Substitutions in a minibinder against Escherichia coli Fic

The surface covered by this binder combined loops with neighbouring helices, offering aromatic and aliphatic side chains alongside several acidic ones. It belonged to the probable protein adenylyltransferase Fic from Escherichia coli. Nothing was measured in the laboratory: all structures and outcomes described here were computed predictions.

Target sequence: MSDKFGEGRDPYLYPGLDIMRNRLNIRQQQRLEQAAYEMTALRAATIELGPLVRGLPHLRTIHRQLYQDIFDWAGQLREVDIYQGDTPFCHFAYIEKEGNALMQDLEEEGYLVGLEKAKFVERLAHYYCEINVLHPFRVGSGLAQRIFFEQLAIHAGYQLSWQGIEKEAWNQANQSGAMGDLTALQMIFSKVVSEAGESE

Starting binder, 78 residues: MKLSEEFKREFRERFRKEGVDDETIEILLEKLREIEEDFYEFSFNGITVKVIPRNNDSYRLTVKFPNGKFRIFYLRRE

Co-folded model of the target and the binder:
């Protein structure tokens, strides 16, 4: 009776350090975080809108585009379990199966095209939450996921603006969604979503 | 709700790894089988199971263990 969540060792880290292995050979957390922030911002600016039809392979492509200069595993689904505090994300062995199933559901809903804003917000919050629970990558799932849904929103006639969303409120809204309560996430998305060309 | 043999095998395996006795595991599986609603929550022996609907008769289970840790499962209605 000694089993635990996840492994005791994480192959993504340098031996003996709590720092992600990276292509830059950075072994100091603050320097790695700053480099990653700057490099992903540059890469994000080059990401094209992409086609309407999108699924787990597209999310992986976004992640590779963002992180290819930093991690050798960019675009690859994680192979360890990870946690946000005490809340686990999807067990890594099921990410591909469950991610593909979720994306099939999204396809069956027409990638949310044709929905009035209130319904779009409701369904966006649902899919955002479920992908966040999957958390498919060892690092960077949130950024890749935001870009994925920014692209989806544009195809649906909307735009997403994340300005003014407080980090702690965002984190708590996502945690509540993981526990089955989408109210806070839906409220945030009602402020984030606007129609294309709506107001200055 | 009919539970697939694959789901039951996975559920048992993962709960055993958390140190849950087999009697508790089978009671939890029976409670899952009895669910007839789209959303449901139940507790047994300090374990809480939240059944959160997805599309197309699919559910996400968020399970809280007595030590406060959570675990995620996916379930499909047959």
């Amino acid at each position: 009776m000694s089993d635990k969540f996840g492994e005791g060792r994480d192959p993504y880290l340098y031996p003996g350090l709590d720092i992600m292995r990276n292509r830059l050979n950075i072994r100091q957390q603050q320097r790695l975080e700053q480099a990653a922030y700057e490099m992903t911002a540059l890469r994000a600016a080059t990401i094209e809108l992409g086609p309407l039809v999108r699924g787990l392979p597209h999310l992986r492509t976004i992640h590779r585009q963002l992180y290819q200069d930093i991690f050798d595993w960019a675009g690859q689904l994680r192979e360890v379990d990870i946690y946000q505090g005490d809340t686990p994300f999807c067990h890594f062995a099921y990410i591909e199966k469950e991610g593909n199933a979720l994306m099939q559901d999204l396809e069956e809903e027409g990638y949310l095209v044709g929905l009035e804003k209130a319904k779009f917000v409701e369904r966006l919050a649902h899919y955002y939450c479920e992908i966040n629970v999957l958390h498919p990558f060892r690092v960077g799932s949130g950024l890749a996921q935001r870009i994925f849904f920014e692209q989806l929103a544009i195809h649906a006639g909307y735009q997403l603006s994340w300005q003014g969303i407080e980090k702690e409120a965002w984190n708590q809204a996502n945690q509540s969604g993981a526990m089955g309560d989408l109210t806070a996430l839906q409220m945030i998305f009602s402020k984030v979503v606007s129609e294309a060309g709506e107001s200055e | 709700m009919k539970l697939s043999e694959e789901f039951k095998r996975e559920f048992r395996e993962r709960f055993r790894k958390e140190g849950v006795d087999d009697e508790t595991i089978e009671i939890l599986l029976e409670k899952l089988r009895e669910i007839e609603e789209d959303f449901y929550e139940f507790s047994f022996n300090g374990i809480t199971v939240k059944v959160i609907p997805r599309n197309n008769d699919s559910y996400r289970l968020t399970v809280k263990f007595p030590n406060g840790k959570f675990r995620i499962f996916y379930l499909r209605r047959e």

Target residues are marked "Fic" below, and all others belong to the binder. At the start, strand 4 laid F70, I72 and Y74 along the loop containing Fic P88, F89 and C90. From strands 2 and 3, K50, I52 and T62 gathered around Fic M179. R54 and R76 formed salt bridges with Fic E98, as R60 did with Fic E130, while helix 1 reached Fic H91 and Y94. Each step modified the current lead, the best design so far, and its substitutions were kept only if the result was superior.

Step 1. Y40A+R71F was slightly inferior by the score. Position 40, on strand 1, had no stable target contact with either side chain. On strand 4, R71 had grazed Fic P88, and F71 only grazed Fic Y83 and P88. That offered little in exchange for the hydrogen bonds lost from E10 to Fic Y94 and from T62 to the Fic A178 backbone.

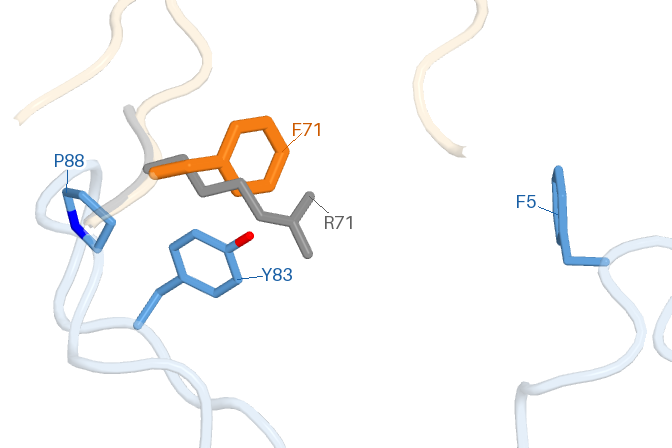
R71F is shown near Fic F5, Y83 and P88, with the old side chain gray, the new one orange and target residues blue. In every panel, a dashed line is a polar contact in that particular model; a bond that most other predictions lack is treated as absent in the text.

Step 2. G19F+N55F+K69N was predicted to be neutral. On strand 2, N55 had only brushed Fic D105, whereas the larger F55 rested against Fic A101, L102 and D105. Loop residue F19 found no partner, and N69 on strand 4 merely skimmed Fic K4. Losses elsewhere, including I72 against Fic V133, may have offset the added packing.

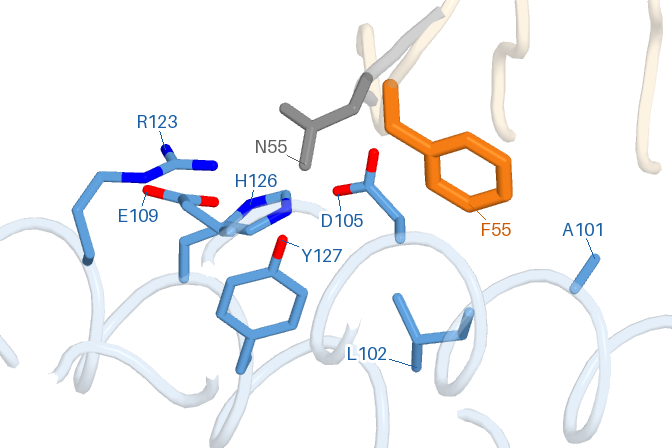
N55F is shown with Fic A101, L102 and D105.

Step 3. K17R+N56Y was expected to give a weaker binder. Unlike the lysine, R17 on helix 1 engaged the target, pairing with Fic D3 and lying against Fic F5. Loop position 56 stayed unengaged. The hydrogen bonds from E10 and T62 again disappeared, so a new salt bridge did not guarantee a better design.

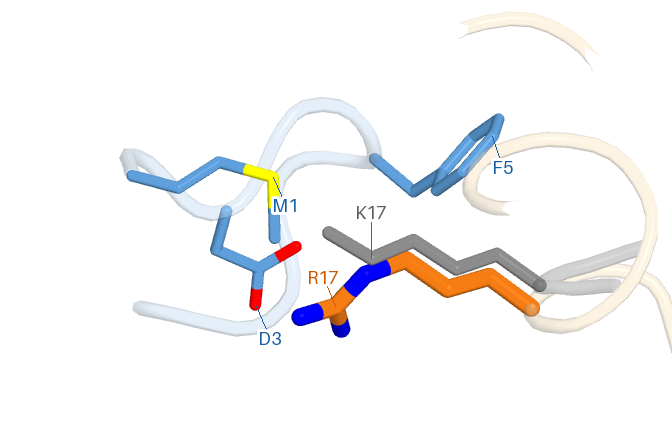
K17R is shown with Fic M1, D3 and F5.

Step 4. E10Q+F70K+R71H was predicted to be strongly deleterious. E10 had hydrogen-bonded to Fic Y94, and F70 had covered Fic D86, P88 and M179. The variant could not be placed reliably on the target, leaving no trustworthy contacts to explain the result.

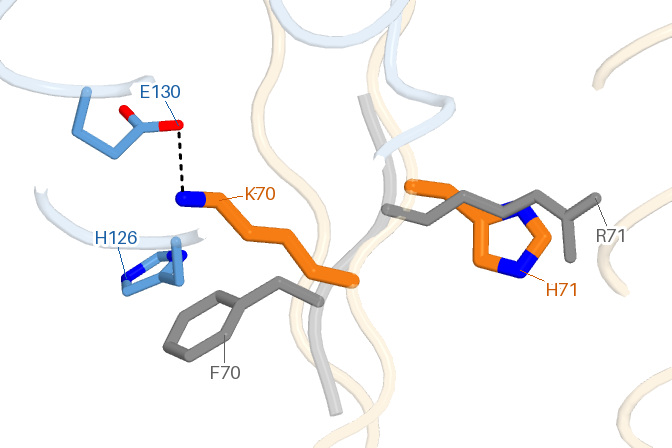
F70K+R71H is shown with Fic H126 and E130, the earlier binder overlaid on the new pose.

Step 5. T62I+R71F was superior by the score and became the current lead. I62 gave up threonine's hydrogen bond to the Fic A178 backbone but stayed against Fic M179, a suitable neighbour for a nonpolar side chain. F71 now met the rings of Fic H91 and Y94, which it had not done in step 1. Its value therefore seemed to depend on context, and neither substitution could be credited alone.

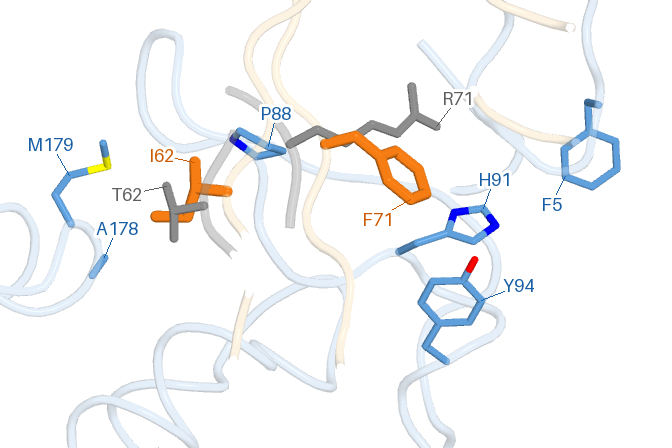
T62I+R71F is shown with Fic H91, Y94, A178 and M179.

Step 6. With R14E+F71R, a much weaker binder was expected. E14 on helix 1 gained a hydrogen bond to Fic Y94, and R71 formed a salt bridge with Fic D81. These polar gains apparently could not replace the aromatic packing on Fic H91 and Y94, together with the lost contacts of R54 with Fic E98 and Y74 with Fic C90.

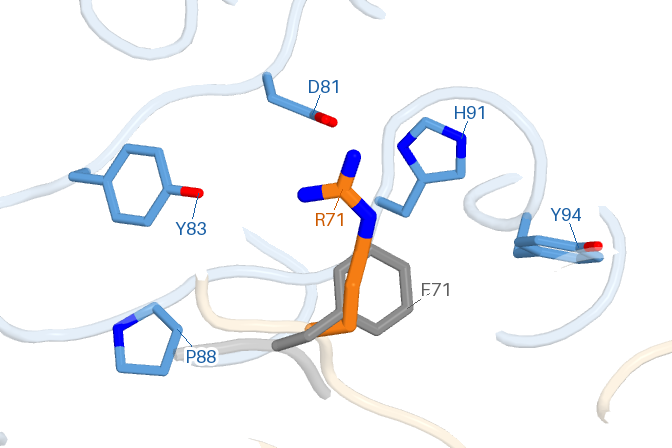
F71R is shown with Fic D81, H91 and Y94.

Step 7. I52L+N55R left the score essentially unchanged. L52 kept isoleucine's contact with Fic G180 but not with Fic M179. R55 traded a hydrogen bond to Fic D105 for a salt bridge with Fic E109, yet approached the positive Fic R123. Attraction and repulsion may have roughly cancelled.

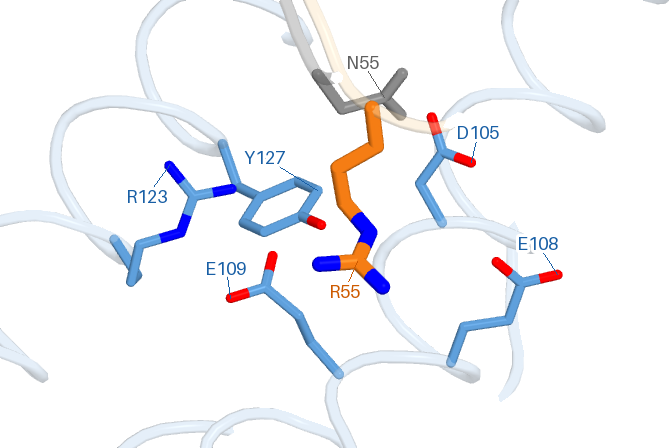
N55R is shown with Fic D105, E109 and R123.

Step 8. I72F+Y74H was far inferior by the score. I72 had fitted against Fic P88 and F89, and Y74 against Fic C90 and E98. No dependable binding arrangement emerged afterwards. Extra bulk at 72 or a smaller, more polar ring at 74 may have spoiled the fit of strand 4.

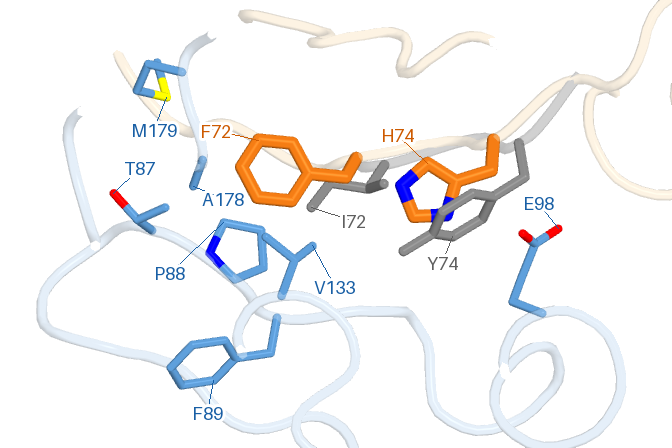
I72F+Y74H is shown with Fic P88, F89 and E98.

Step 9. F70K+R77Y was predicted to be beneficial and was carried forward. F70 had leaned on Fic D86 and P88, while K70 retained the proline contact and added a backbone hydrogen bond to Fic Y83. Loop position 77 made no lasting contact before or after. Elsewhere, E6 and E10 reached Fic K97 and K50 settled against Fic M179, suggesting a wider adjustment of the interface.

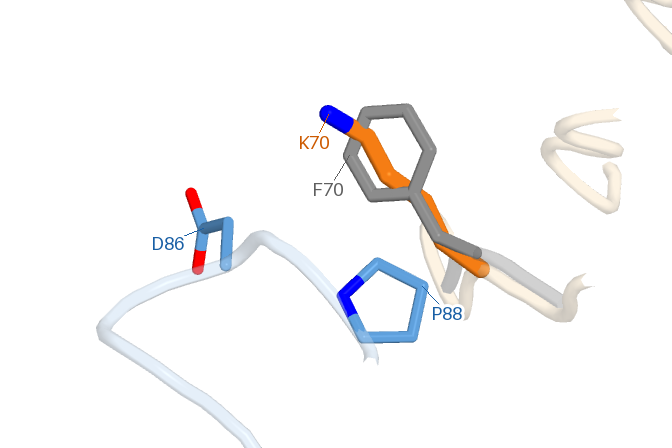
F70K is shown with Fic D86 and P88.

Step 10. The predicted effect of K17L+N55S was neutral. Position 17 remained free of stable contacts. N55 had been hydrogen-bonding to Fic R123 and Y127, and S55 bonded to Fic D105 instead. This polar patch seemed to offer alternative partners of similar worth.

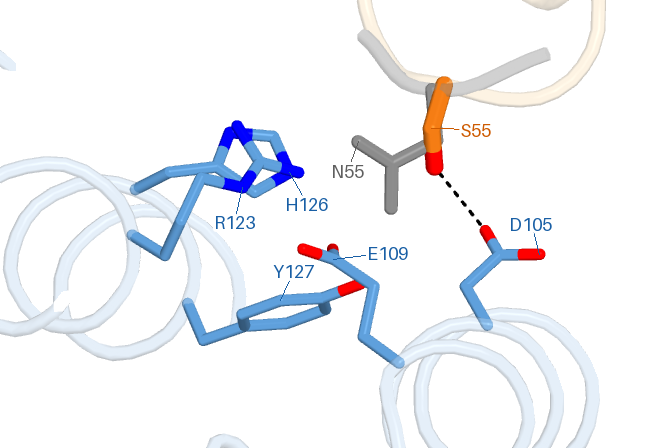
N55S is shown with Fic D105, R123 and Y127.

Step 11. R54Y+K70N was expected to yield a far weaker binder. Y54 hydrogen-bonded to Fic E98 and still touched Fic E130, but its uncharged ring could not preserve arginine's salt bridge there. N70 stayed on Fic P88, with a bond to the Fic D86 backbone replacing that to Fic Y83. Lost charge pairing was a plausible cause, though it was not isolated.

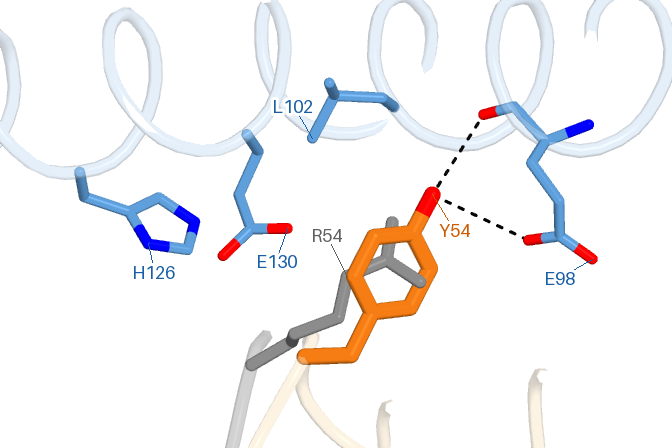
R54Y is shown with Fic E98 and E130.

Step 12. For N56E+I62T, the prediction was strongly deleterious. N56 had lacked a regular partner, whereas I62 had rested on Fic M179, and the variant's position on the target became uncertain. Undoing the nonpolar substitution at 62, or adding negative charge near an acidic surface, could have contributed.

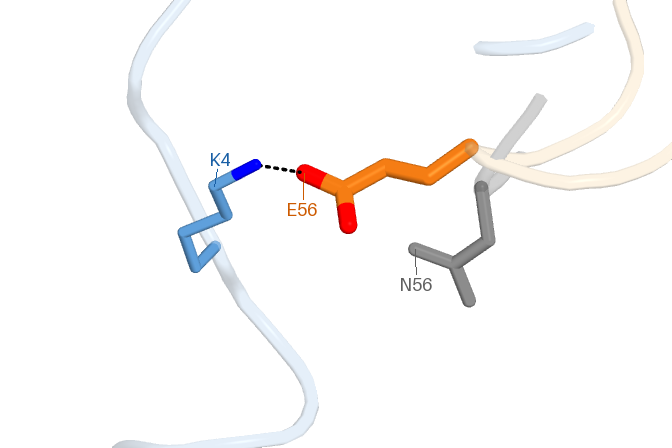
N56E is shown with Fic K4, the earlier binder overlaid on the new pose.

Step 13. R14I+R54Q+F71H was inferior to the current lead by the score. I14 lost a marginal contact with Fic H91. Q54 reached Fic H126 and E130, but offered the latter a hydrogen bond in place of a salt bridge. H71 left Fic H91 and Y94 and only brushed Fic P88. Both the charge at 54 and the packing at 71 may have mattered.

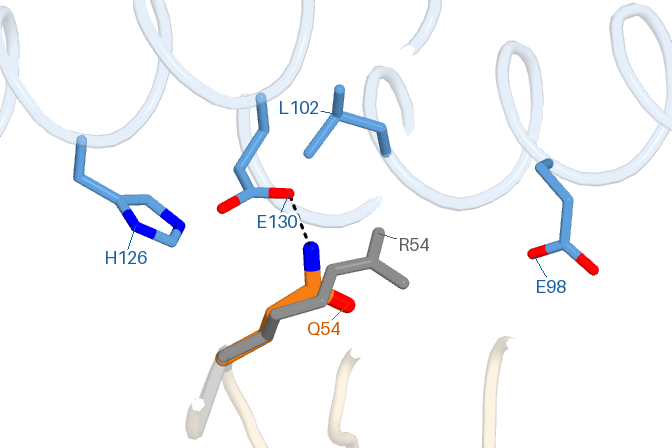
R54Q is shown with Fic H126 and E130.

Step 14. E10Q+K17E was predicted to make no appreciable difference. Q10 remained against Fic Y94 without glutamate's salt bridge to Fic K97, and position 17 still had no partner. That salt bridge therefore appeared dispensable.

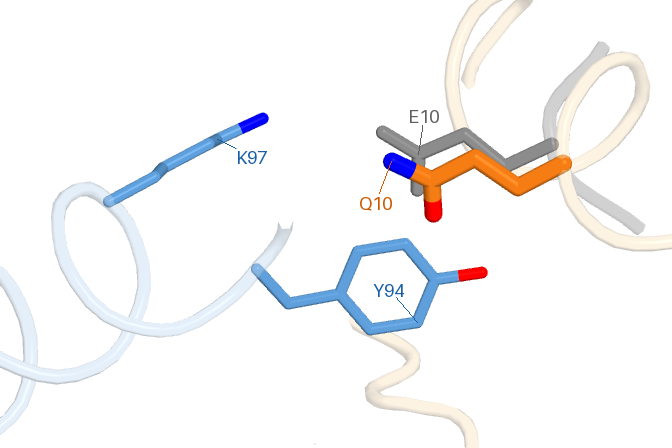
E10Q is shown with Fic Y94 and K97.

Step 15. By the score, N55S+N56P was greatly inferior. Position 55 lost its hydrogen bonds to Fic R123 and Y127, and neither new residue engaged the target. Contacts of K50, I52 and F71 also slipped. Because serine had been tolerated in step 10, proline was the likelier cause, perhaps through restricting the loop's backbone.

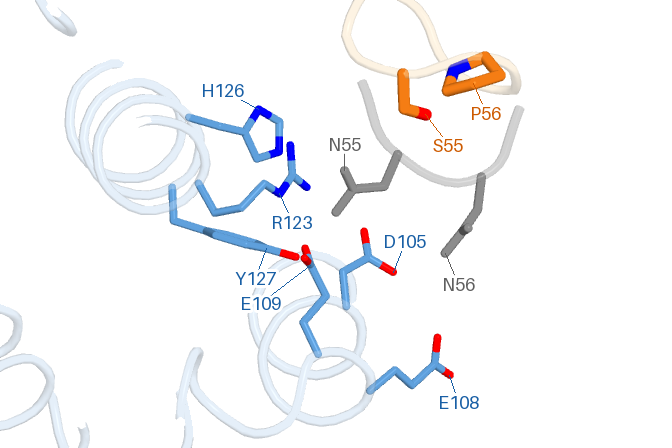
N55S+N56P is shown with Fic D105, R123 and Y127.

Step 16. E10W+R76L was predicted to be deleterious. W10 spread across Fic H91 and Y94 but gave up the pairing with Fic K97. On strand 4, L76 lost arginine's salt bridge to Fic E98 and gained nothing. Since step 14 had tolerated an uncharged residue at 10, suspicion fell on the loss of R76 or on tryptophan's bulk.

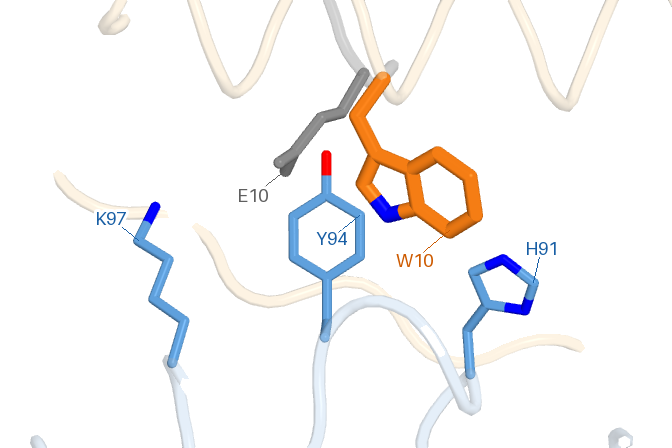
E10W is shown with Fic H91, Y94 and K97.

Step 17. E10Q+F39V+K50R was expected to be a slightly stronger binder and was kept. Q10 again held Fic Y94 without bridging to Fic K97. Loop residue V39 touched Fic G180, where F39 had made no stable contact, and R50 preserved lysine's packing and hydrogen bond at Fic M179. The small gain may have come from 39 or 50, as E10Q had been part of a neutral step.

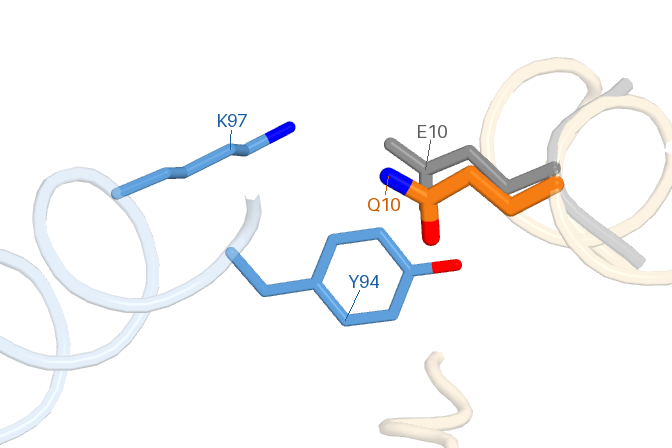
E10Q is shown beside Fic Y94 and K97.

The design from step 17 was the best overall and was far superior to the start by the score, with a confidently predicted interface. It carried E10Q+F39V+K50R+T62I+F70K+R71F+R77Y, accumulated in steps 5, 9 and 17.

Final binder: MKLSEEFKRQFRERFRKEGVDDETIEILLEKLREIEEDVYEFSFNGITVRVIPRNNDSYRLIVKFPNGKKFIFYLRYE

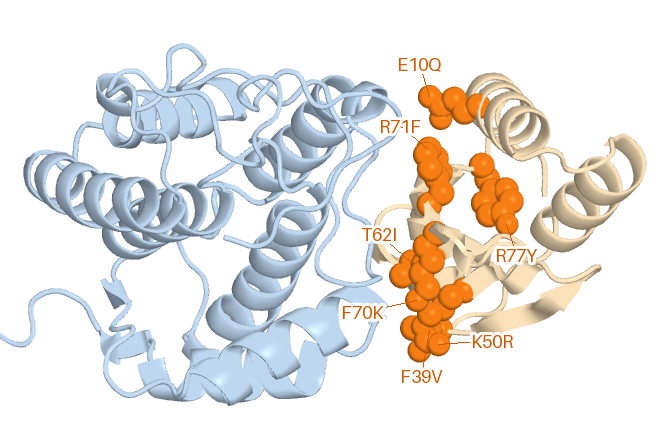
The whole final complex is shown with Fic pale blue, the binder pale orange and side chains that differ from the start as orange spheres.

Overall, the predictions favored a strand 4 fitted closely to the target loop: I72 on Fic P88 and F89, Y74 on Fic C90, and a phenylalanine at 71 able to reach Fic H91 and Y94. Lysine at 70 was compatible with this fit. Around Fic M179 and G180, they favored aliphatic side chains at 39, 52 and 62 and a long basic one at 50. Arginines at 54, 60 and 76 complemented the acidic Fic E98 and E130, while E6 met Fic K97 and either glutamine or glutamate at 10 covered Fic Y94. Position 55 accepted varied chemistry.

The predictions disfavored designs that removed the charge at 54 or 76, put polar residues back at 62 or 71, changed 72 and 74 together, or replaced N56, although these substitutions always came with others. New salt bridges to Fic D3, E7 or D81 appeared only in inferior designs and did not make up for contacts lost elsewhere.